# Side-chain swaps in a minibinder against a universal stress protein

The target is a universal stress protein from a Dehalococcoidia bacterium.

Target sequence: MYTSVLLTTDGSELARAALRHVPHVLAPGGTVTVVEVIDAPAQILAKTTSAGFEYGSGAILGVDLVEQMIAAQRSGAETELAAMRKELEALGVAKVETVILQGVPGDAIVDEAQKRKAEIVLMSTHGRSGFRRTVLGSVADHVLRHLDDIPVLLVHPRAK

Starting binder: MLKKRKFYYKGYEVIVYFDEDGEIVFIEIRKVSPEEAEDFSVEELYFIVENGEYKEYYLEDLN

Predicted starting complex, target first:
């Protein structure tokens, strides 16, 4: 049983599979911190550079468009985290915190877990629809390699 | 109550949790030998667990 649980979400409905299992690992009076990682400008630019072929040779993302894309991601994350908080509270979790991080998902999760001194990190292993499990696993692979004394709990794709 | 099986893999302790139907619910992974820890992918681990190959490793029945 753990007193500080960090729960990660990628904003997908499948990431919610972990919520039902939180009571199995949370000590009475423990805290759940729900984390969603959104893009920083560098991630937006990297994605659009890869897709720039599709926009034609003259397309350049302006600062305002990048900020609008980030703002849309933040708004979506706020909605998702609010819904997950509600669900955790309905399961009897008294202390829920929500955090939006910006950057590369694996690095952001590792840094936040260490900063908060989380006792365990819960991750859904189910990835994006229509993709192999290996795509979801790259974030989990990174987290496993970089956390020395914090265990990772992977929720199995069929755990629903 | 979930049943548990434990094994060691590449410097990690791995605990697999099963429901009453024998289906996998969780895999809990903890680095226990940082100096012996080797890289592996989550996909690699799932393959071992799903195919029962973990039975060739050091096992304890925790339930």
């Amino acid at each position: 049983m753990y007193t500080s649980v960090l729960l990660t979400t990628d904003g997908s409905e499948l990431a919610r599979a972990a919520l039902r299992h939180v009571p199995h690992v949370l000590a009475p009076g423990g805290t759940v911190t729900v984390v969603e990682v959104i893009d920083a400008p560098a991630q937006i630019l990297a994605k659009t550079t890869s897709a720039g072929f599709e926009y034609g040779s003259g397309a350049i993302l302006g600062v305002d468009l990048v900020e609008q894309m980030i703002a849309a991601q933040r708004s979506g994350a706020e909605t998702e985290l609010a819904a997950m908080r509600k669900e955790l509270e309905a399961l009897g979790v008294a202390k829920v915190e929500t955090v939006i991080l910006q950057g590369v998902p694996g690095d952001a999760i590792v840094d936040e877990a260490q900063k908060r001194k989380a006792e365990i990190v819960l991750m859904s292993t189910h990835g994006r629809s229509g993709f192999r499990r290996t795509v979801l696993g790259s974030v989990a692979d990174h987290v496993l390699r970089h956390l020395d004394d914090i265990p990772v709990l992977l929720v199995h794709p069929r755990a629903k | 109550m979930l049943k548990k099986r434990k094994f060691y893999y590449k410097g990690y302790e791995v605990i697999v949790y099963f429901d009453e139907d024998g289906e996998i619910v969780f895999i809990e992974i903890r680095k226990v030998s940082p100096e012996e820890a080797e890289d592996f992918s989550v996909e690699e681990l799932y393959f071992i667990v799903e195919n029962g190959e973990y039975k060739e490793y050091y096992l304890e029945d925790l339930n």

Every structure and binding outcome here comes from computational prediction, and none has been measured.

## D39E and S41N

Both swaps sit in a binder loop, where D39 rests against target R145 and S41 grazes target D141. Predicted binding is essentially unchanged, so the starting binder remains the parent sequence. E39 only brushes R145, and N41 stays peripheral, suggesting that little depends on the D39 contact.

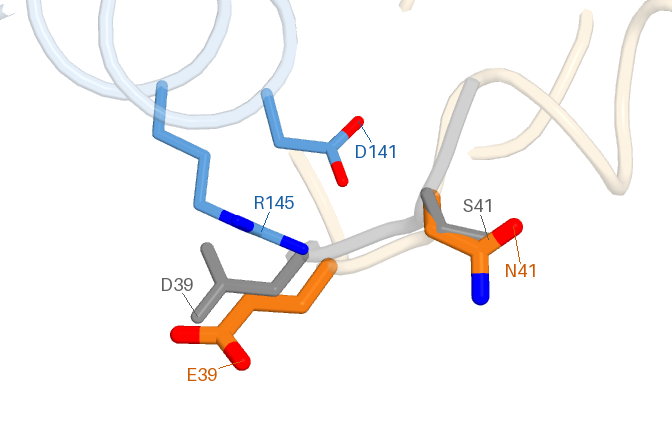
D39E and S41N near target D141 and R145, with old side chains gray, new ones orange and target residues blue. The close-ups each come from a single predicted structure, whose polar contacts are dashed; a bond that most other predictions lack is treated as absent in the text.

## I27M and E28S

On the binder's third strand, I27 pairs backbone to backbone with target L154, while E28 hydrogen-bonds to target Y2 and packs against L153. The swaps are predicted to be harmless but are not kept. M27 preserves the backbone pairing. S28 loses the Y2 bond, and the binder's contacts with target H156 thin out, but new links from binder R30 and K31 to target D149 may compensate.

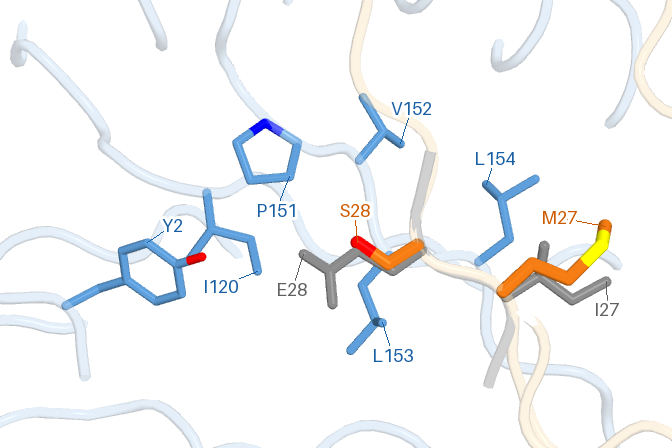
I27M and E28S beside target Y2, L153 and L154.

## K31L and V42H

Binder K31 forms a salt bridge with target D148 and a hydrogen bond to the R145 backbone. V42, in the binder's helix, packs against target A140 and L154. This design is predicted to bind much more weakly and is dropped. Leucine cannot make lysine's polar links, and H42 trades nonpolar packing for a hydrogen bond to the target G137 backbone. Either loss could be responsible.

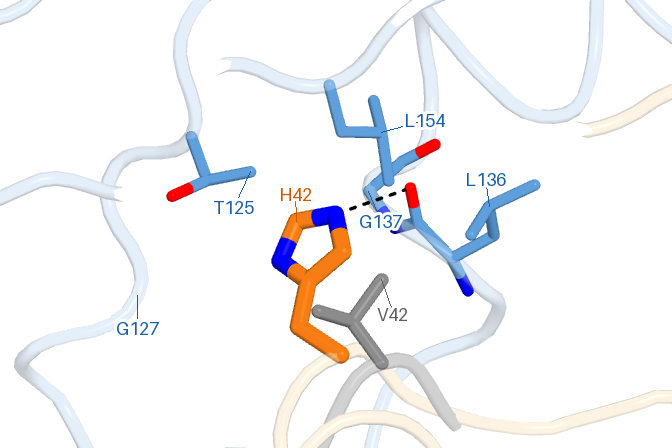
V42H near target T125, G137 and L154, with the old binder laid onto the new pose.

## I29V and E43S

Binder I29 pairs with the target V152 backbone and packs against L144 and L154, while helix residue E43 skims target R132 and T134. The prediction hardly moves, and the parent sequence stays. V29 loses L154 but retains L144 and the strand pairing, which is apparently enough. S43 makes only marginal contact.

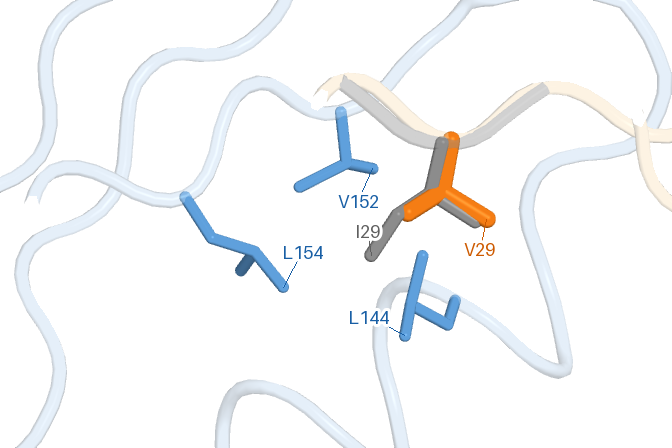
I29V among target L144, V152 and L154.

## S41N and E43G

Binder S41 lies at the fringe by target D141, as E43 does by R132 and T134. Changing both is predicted to be harmless, with no gain worth keeping. N41 still grazes D141 and G43 has no stable contact, so these side chains probably contribute little.

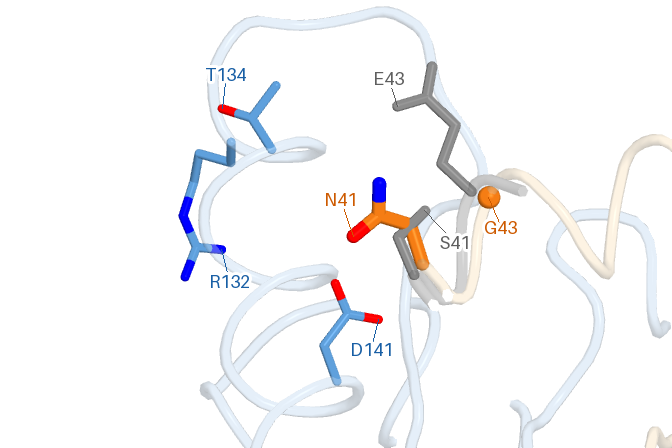
S41N and E43G near target R132, T134 and D141.

## I29V and Y46F

The swap of binder I29, which touches target L144 and L154, now accompanies one at helix residue Y46, which packs against target T125, H156 and P157. Together they are predicted to be helpful, and this design becomes the parent sequence. F46 lies against T125, L154 and P157. Removing the hydroxyl may let the ring settle onto nonpolar L154, which V29 has released. The earlier neutral result with I29V points toward Y46F, though neither swap appears alone.

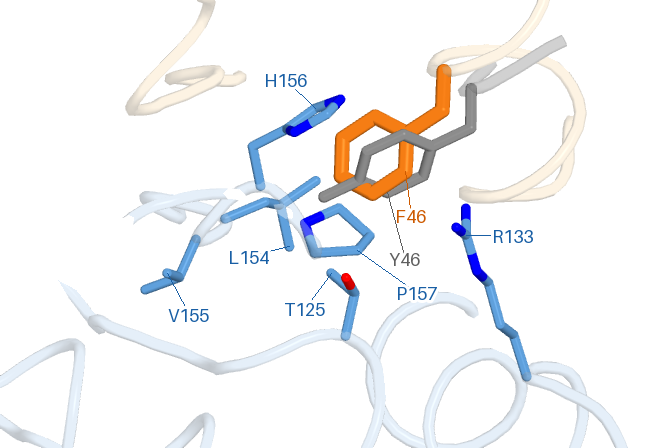
Y46F beside target T125, L154, H156 and P157.

## L2V and F46Y

Binder L2 leans on target H24, and F46 covers target T125, L154 and P157. Shortening the first and restoring tyrosine at the second is predicted to be very harmful, so the parent sequence stands. No reliable complex emerges. Since the starting binder accommodates Y46, the hydroxyl alone is an unconvincing explanation, and L2V may share the blame.

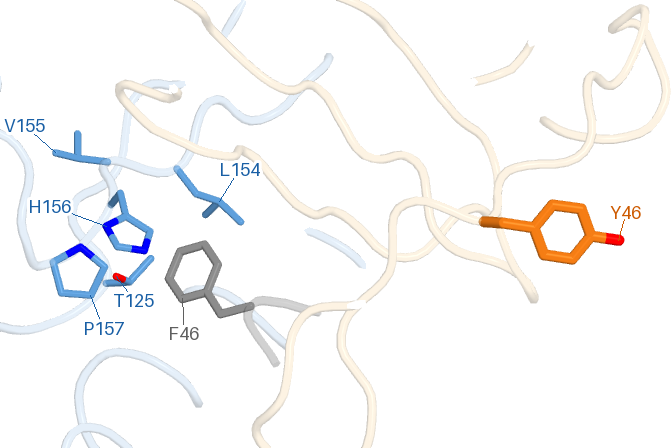
F46Y near target T125, L154 and P157, overlaid on the parent's pose.

## E28R and F40M

Binder E28 hydrogen-bonds to target Y2 and lies across I120 and L153, while loop residue F40 brushes target D141 and L144. Predicted binding weakens sharply, and the pair is discarded. The placement of this design is uncertain. A long, positive arginine may suit the E28 site poorly, but F40M could also contribute.

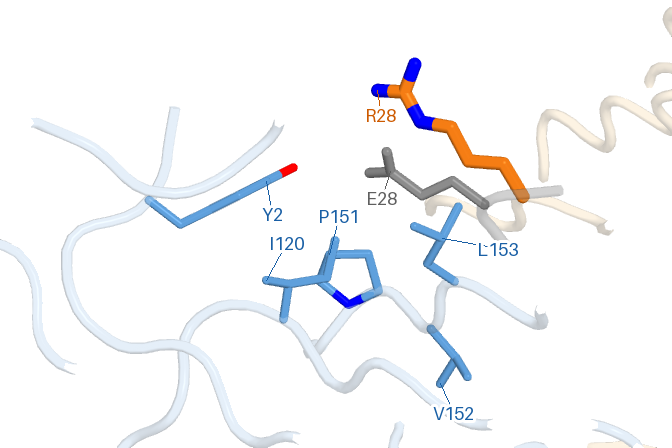
E28R near target Y2, I120 and L153.

## F26M and F46L

Two binder rings are replaced: F26, against target H21, L153 and V155, and F46, against target T125, L154 and P157. The design is predicted to bind about as well as the parent sequence, which is retained. M26 packs against target H21, H24 and L153, so a flexible hydrophobic chain seems adequate there. L46 only skims T125 and H156, and the contacts don't explain why that costs so little.

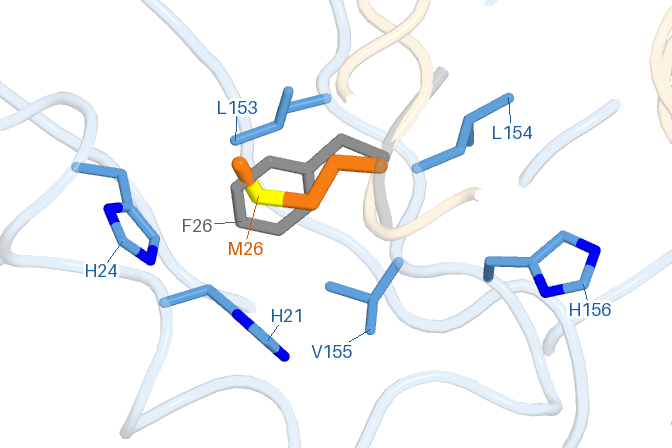
F26M beside target H21, H24 and L153.

## F26L and F46W

Here F26, by target H21, L153 and V155, shrinks, while F46, by T125, L154 and P157, grows. These swaps are predicted to be harmless too, and neither is adopted. L26 keeps the same partners. W46 hydrogen-bonds to target T125 and spreads across L154 through P157, and binder E43 gains a salt bridge to target R133. There seems to be room for a larger ring, but the extra contacts bring no net predicted benefit.

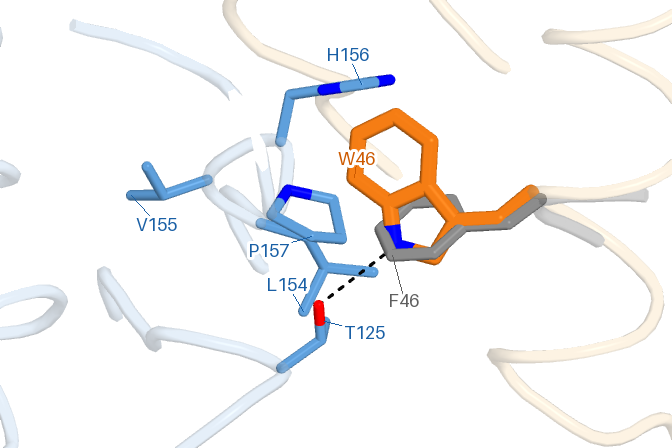
F46W against target T125 and L154 through P157.

## E28L and K31L

Binder E28 bonds to target Y2, and K31 to target D148 and the R145 backbone. With leucine at both positions, the design is predicted to bind more weakly and is set aside. L28 packs against target P151 and L153, while L31 scarcely reaches D148. The earlier tolerance of S28 makes the loss of K31's polar links the likelier cause.

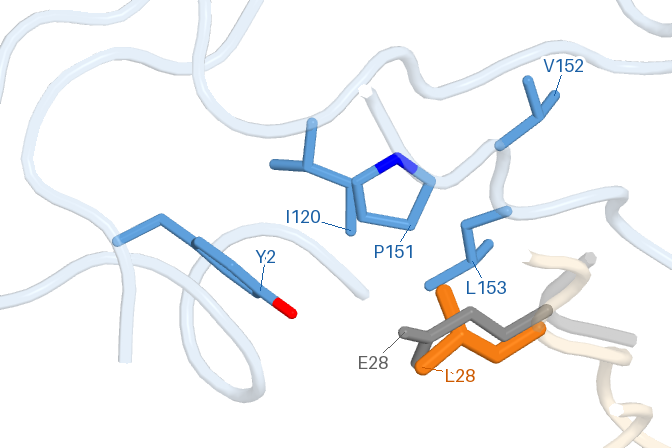
E28L beside target Y2, P151 and L153.

## V29T and E50I

Binder V29 packs against target L144, and helix residue E50 hydrogen-bonds to target H156. The pair is predicted to be strongly harmful and goes no further. With no trustworthy pose, the reason is a guess: threonine brings a hydroxyl to a nonpolar contact, while the isoleucine side chain cannot bond to H156.

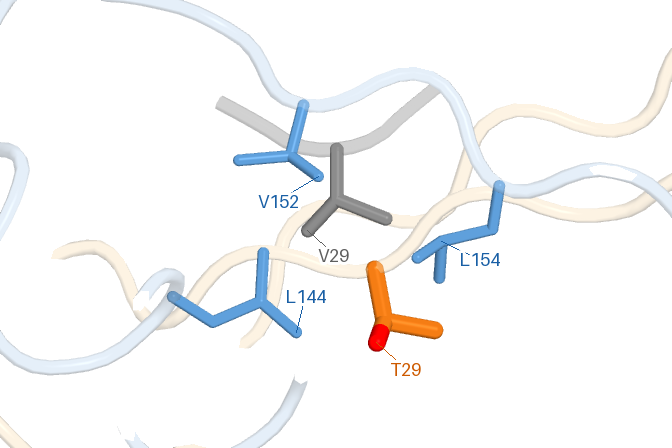
V29T near target L144, V152 and L154, overlaid on the parent's pose.

## F26Q and I27V

On the binder's pairing strand, F26 covers target H21, L153 and V155, and I27 bonds to the L154 backbone. Much weaker binding is predicted, leaving the parent sequence in place. The complex cannot be modelled with confidence. Valine generally suits strands, so polar glutamine on a largely hydrophobic patch is the stronger suspect.

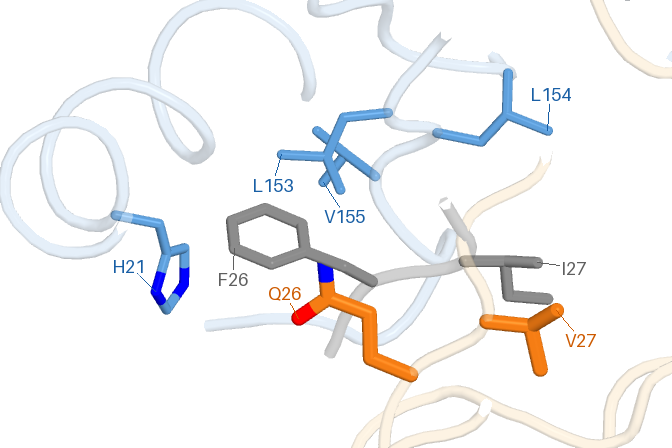
F26Q and I27V near target H21 and L153 through V155, overlaid on the parent's pose.

## E23W and E50N

Binder loop residue E23 grazes target R158, and E50 bonds to target H156. The predicted effect is neutral, and the swaps are not carried forward. W23 finds no lasting partner. N50 keeps the H156 hydrogen bond, suggesting that it needs no negative charge.

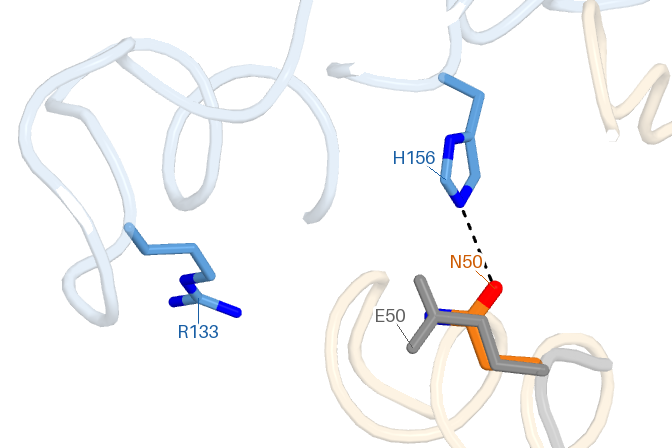
E50N near target R133 and H156.

## F26H and K31N

Binder F26 sits on target H21, L153 and V155, while K31 engages target R145 and D148. This combination is predicted to be very harmful and is rejected. H26 hydrogen-bonds to H21 but leaves V155, and N31 loses the salt bridge. New bonds from binder R30 and N31 to target D149 apparently cannot offset the lost packing, the lost charge pairing, or both.

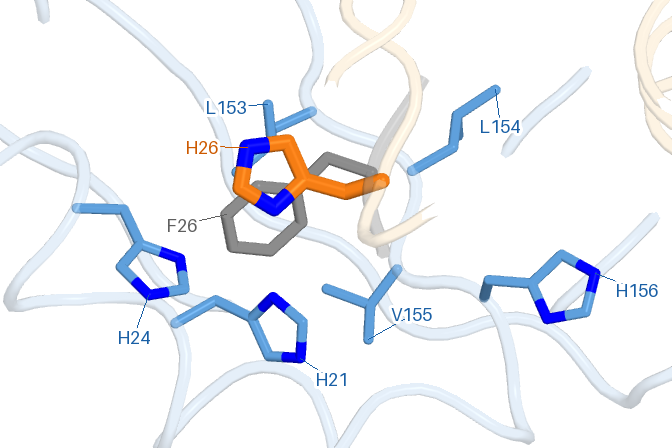
F26H beside target H21, H24, L153 and V155.

## S41P and L45M

Binder S41, just before the helix, lightly touches target D141, and L45, within it, lightly touches target L154. The design is predicted to bind far more weakly, so the parent sequence holds. No dependable pose is found, and such faint contacts don't explain the drop. Proline might distort the approach to the helix, though L45M cannot be excluded.

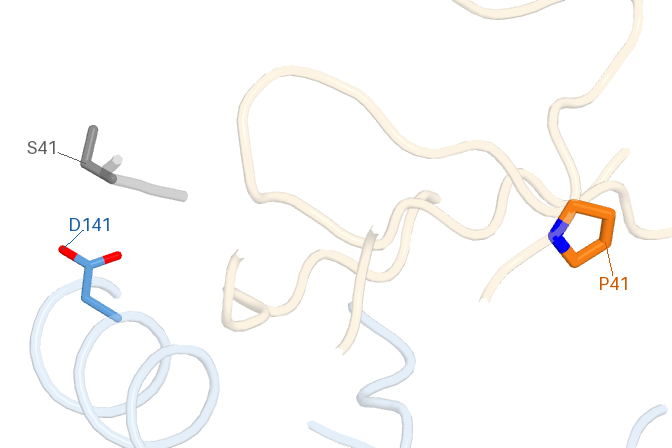
S41P near target D141, overlaid on the parent's pose.

## E28I and V29P

Binder E28 bonds to target Y2, while V29 packs against target L144 and pairs with the V152 backbone. A large loss of binding is predicted, and both swaps are dropped. The binder has no convincing placement. Proline lacks a backbone NH and probably disrupts strand pairing, which obscures any effect of I28.

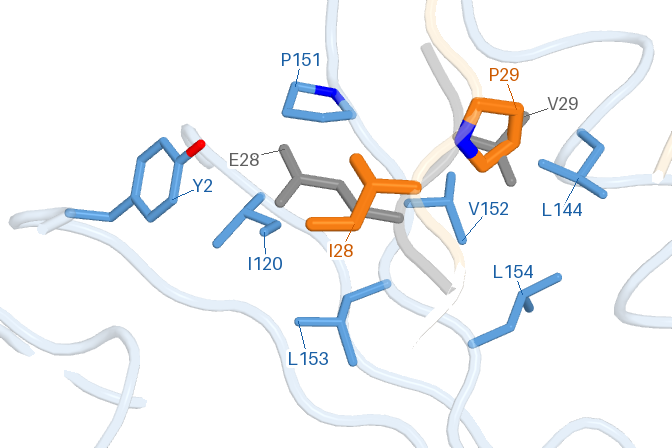
E28I and V29P near target Y2, L144 and P151 through L154.

## F40L and L45I

Binder F40 only brushes target D141 and L144, and L45 only brushes L154. The design is predicted to bind more tightly and takes over as the parent sequence. I45 now packs against L154, while L40 remains marginal and binder K31 loses its packing against target D148. Isoleucine's branching may fit L154 better, although the two swaps cannot be separated.

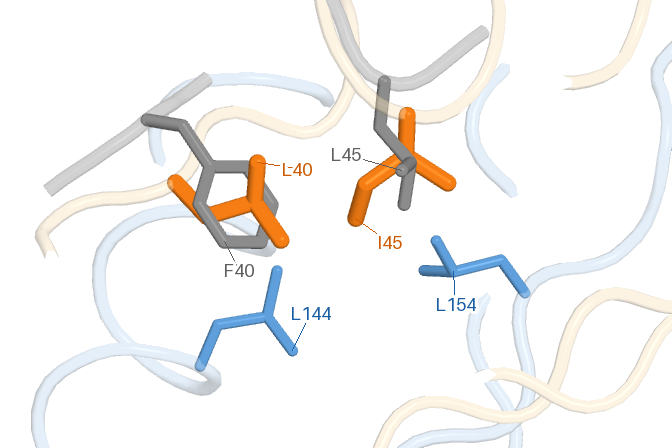
F40L and L45I near target L144 and L154.

## E50D and Y58K

Binder E50 hydrogen-bonds to and packs against target H156, whereas loop residue Y58 has no consistent target contact. The swaps are predicted to be helpful, and both are kept. D50 retains H156 and adds a salt bridge to target R158, perhaps because the shorter chain positions its charge better. K58 makes no steady contact, though an indirect contribution is possible.

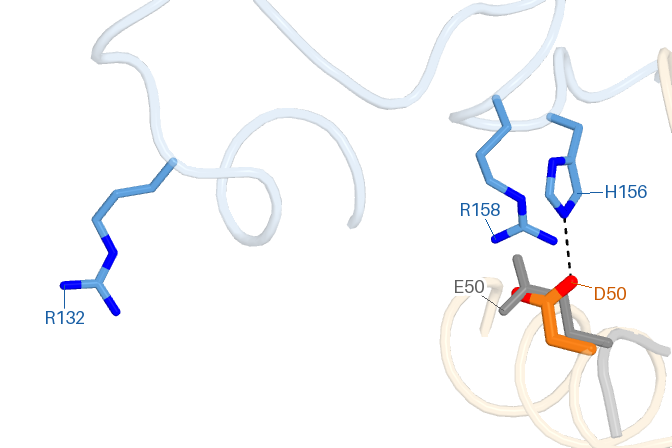
E50D near target R132, H156 and R158.

## The resulting binder

The best design carries I29V, F40L, L45I, Y46F, E50D and Y58K. It is predicted to bind much more tightly than the starting binder, with a confidently modelled interface.

Final sequence: MLKKRKFYYKGYEVIVYFDEDGEIVFIEVRKVSPEEAEDLSVEEIFFIVDNGEYKEYKLEDLN

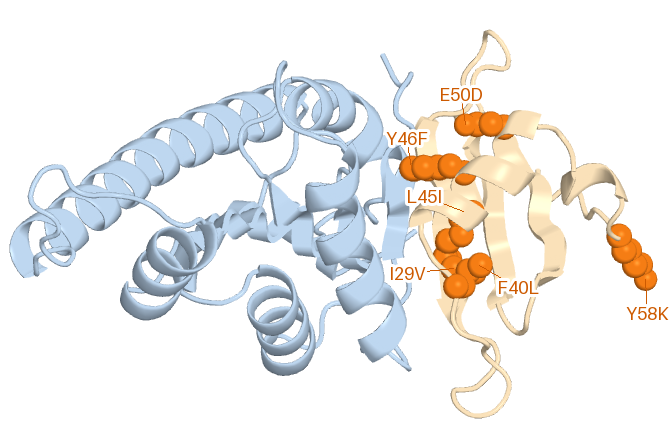
The whole final complex, with the target pale blue, the binder pale orange and side chains that differ from the start as orange spheres.

## What this target wants from a binder

The predictions favor a binder strand whose residues 25, 27 and 29 pair with the backbone of target H156, L154 and V152. Along it, they favor a hydrophobic residue at 26 (F, L or M) against target H21 and L153, and valine or isoleucine at 29 against L144. Binder E28 and R30 bond to target Y2, although serine is tolerated at 28. Lysine is preferred at 31, facing target D148 and the R145 backbone.

On the binder's helix, the favored set is V42, I45 and F46 around target L154, with leucine or tryptophan also tolerated at 46. Position 50 appears to need a hydrogen-bonding partner for target H156, preferably aspartate, which also reaches R158.

The predictions argue against polar residues at binder positions 26, 29 and 42, proline at 29 or 41, arginine at 28, isoleucine at 50, and replacing K31. Shortening binder L2 also deserves caution. Each warning comes from paired swaps, so the blame on any single residue remains an inference.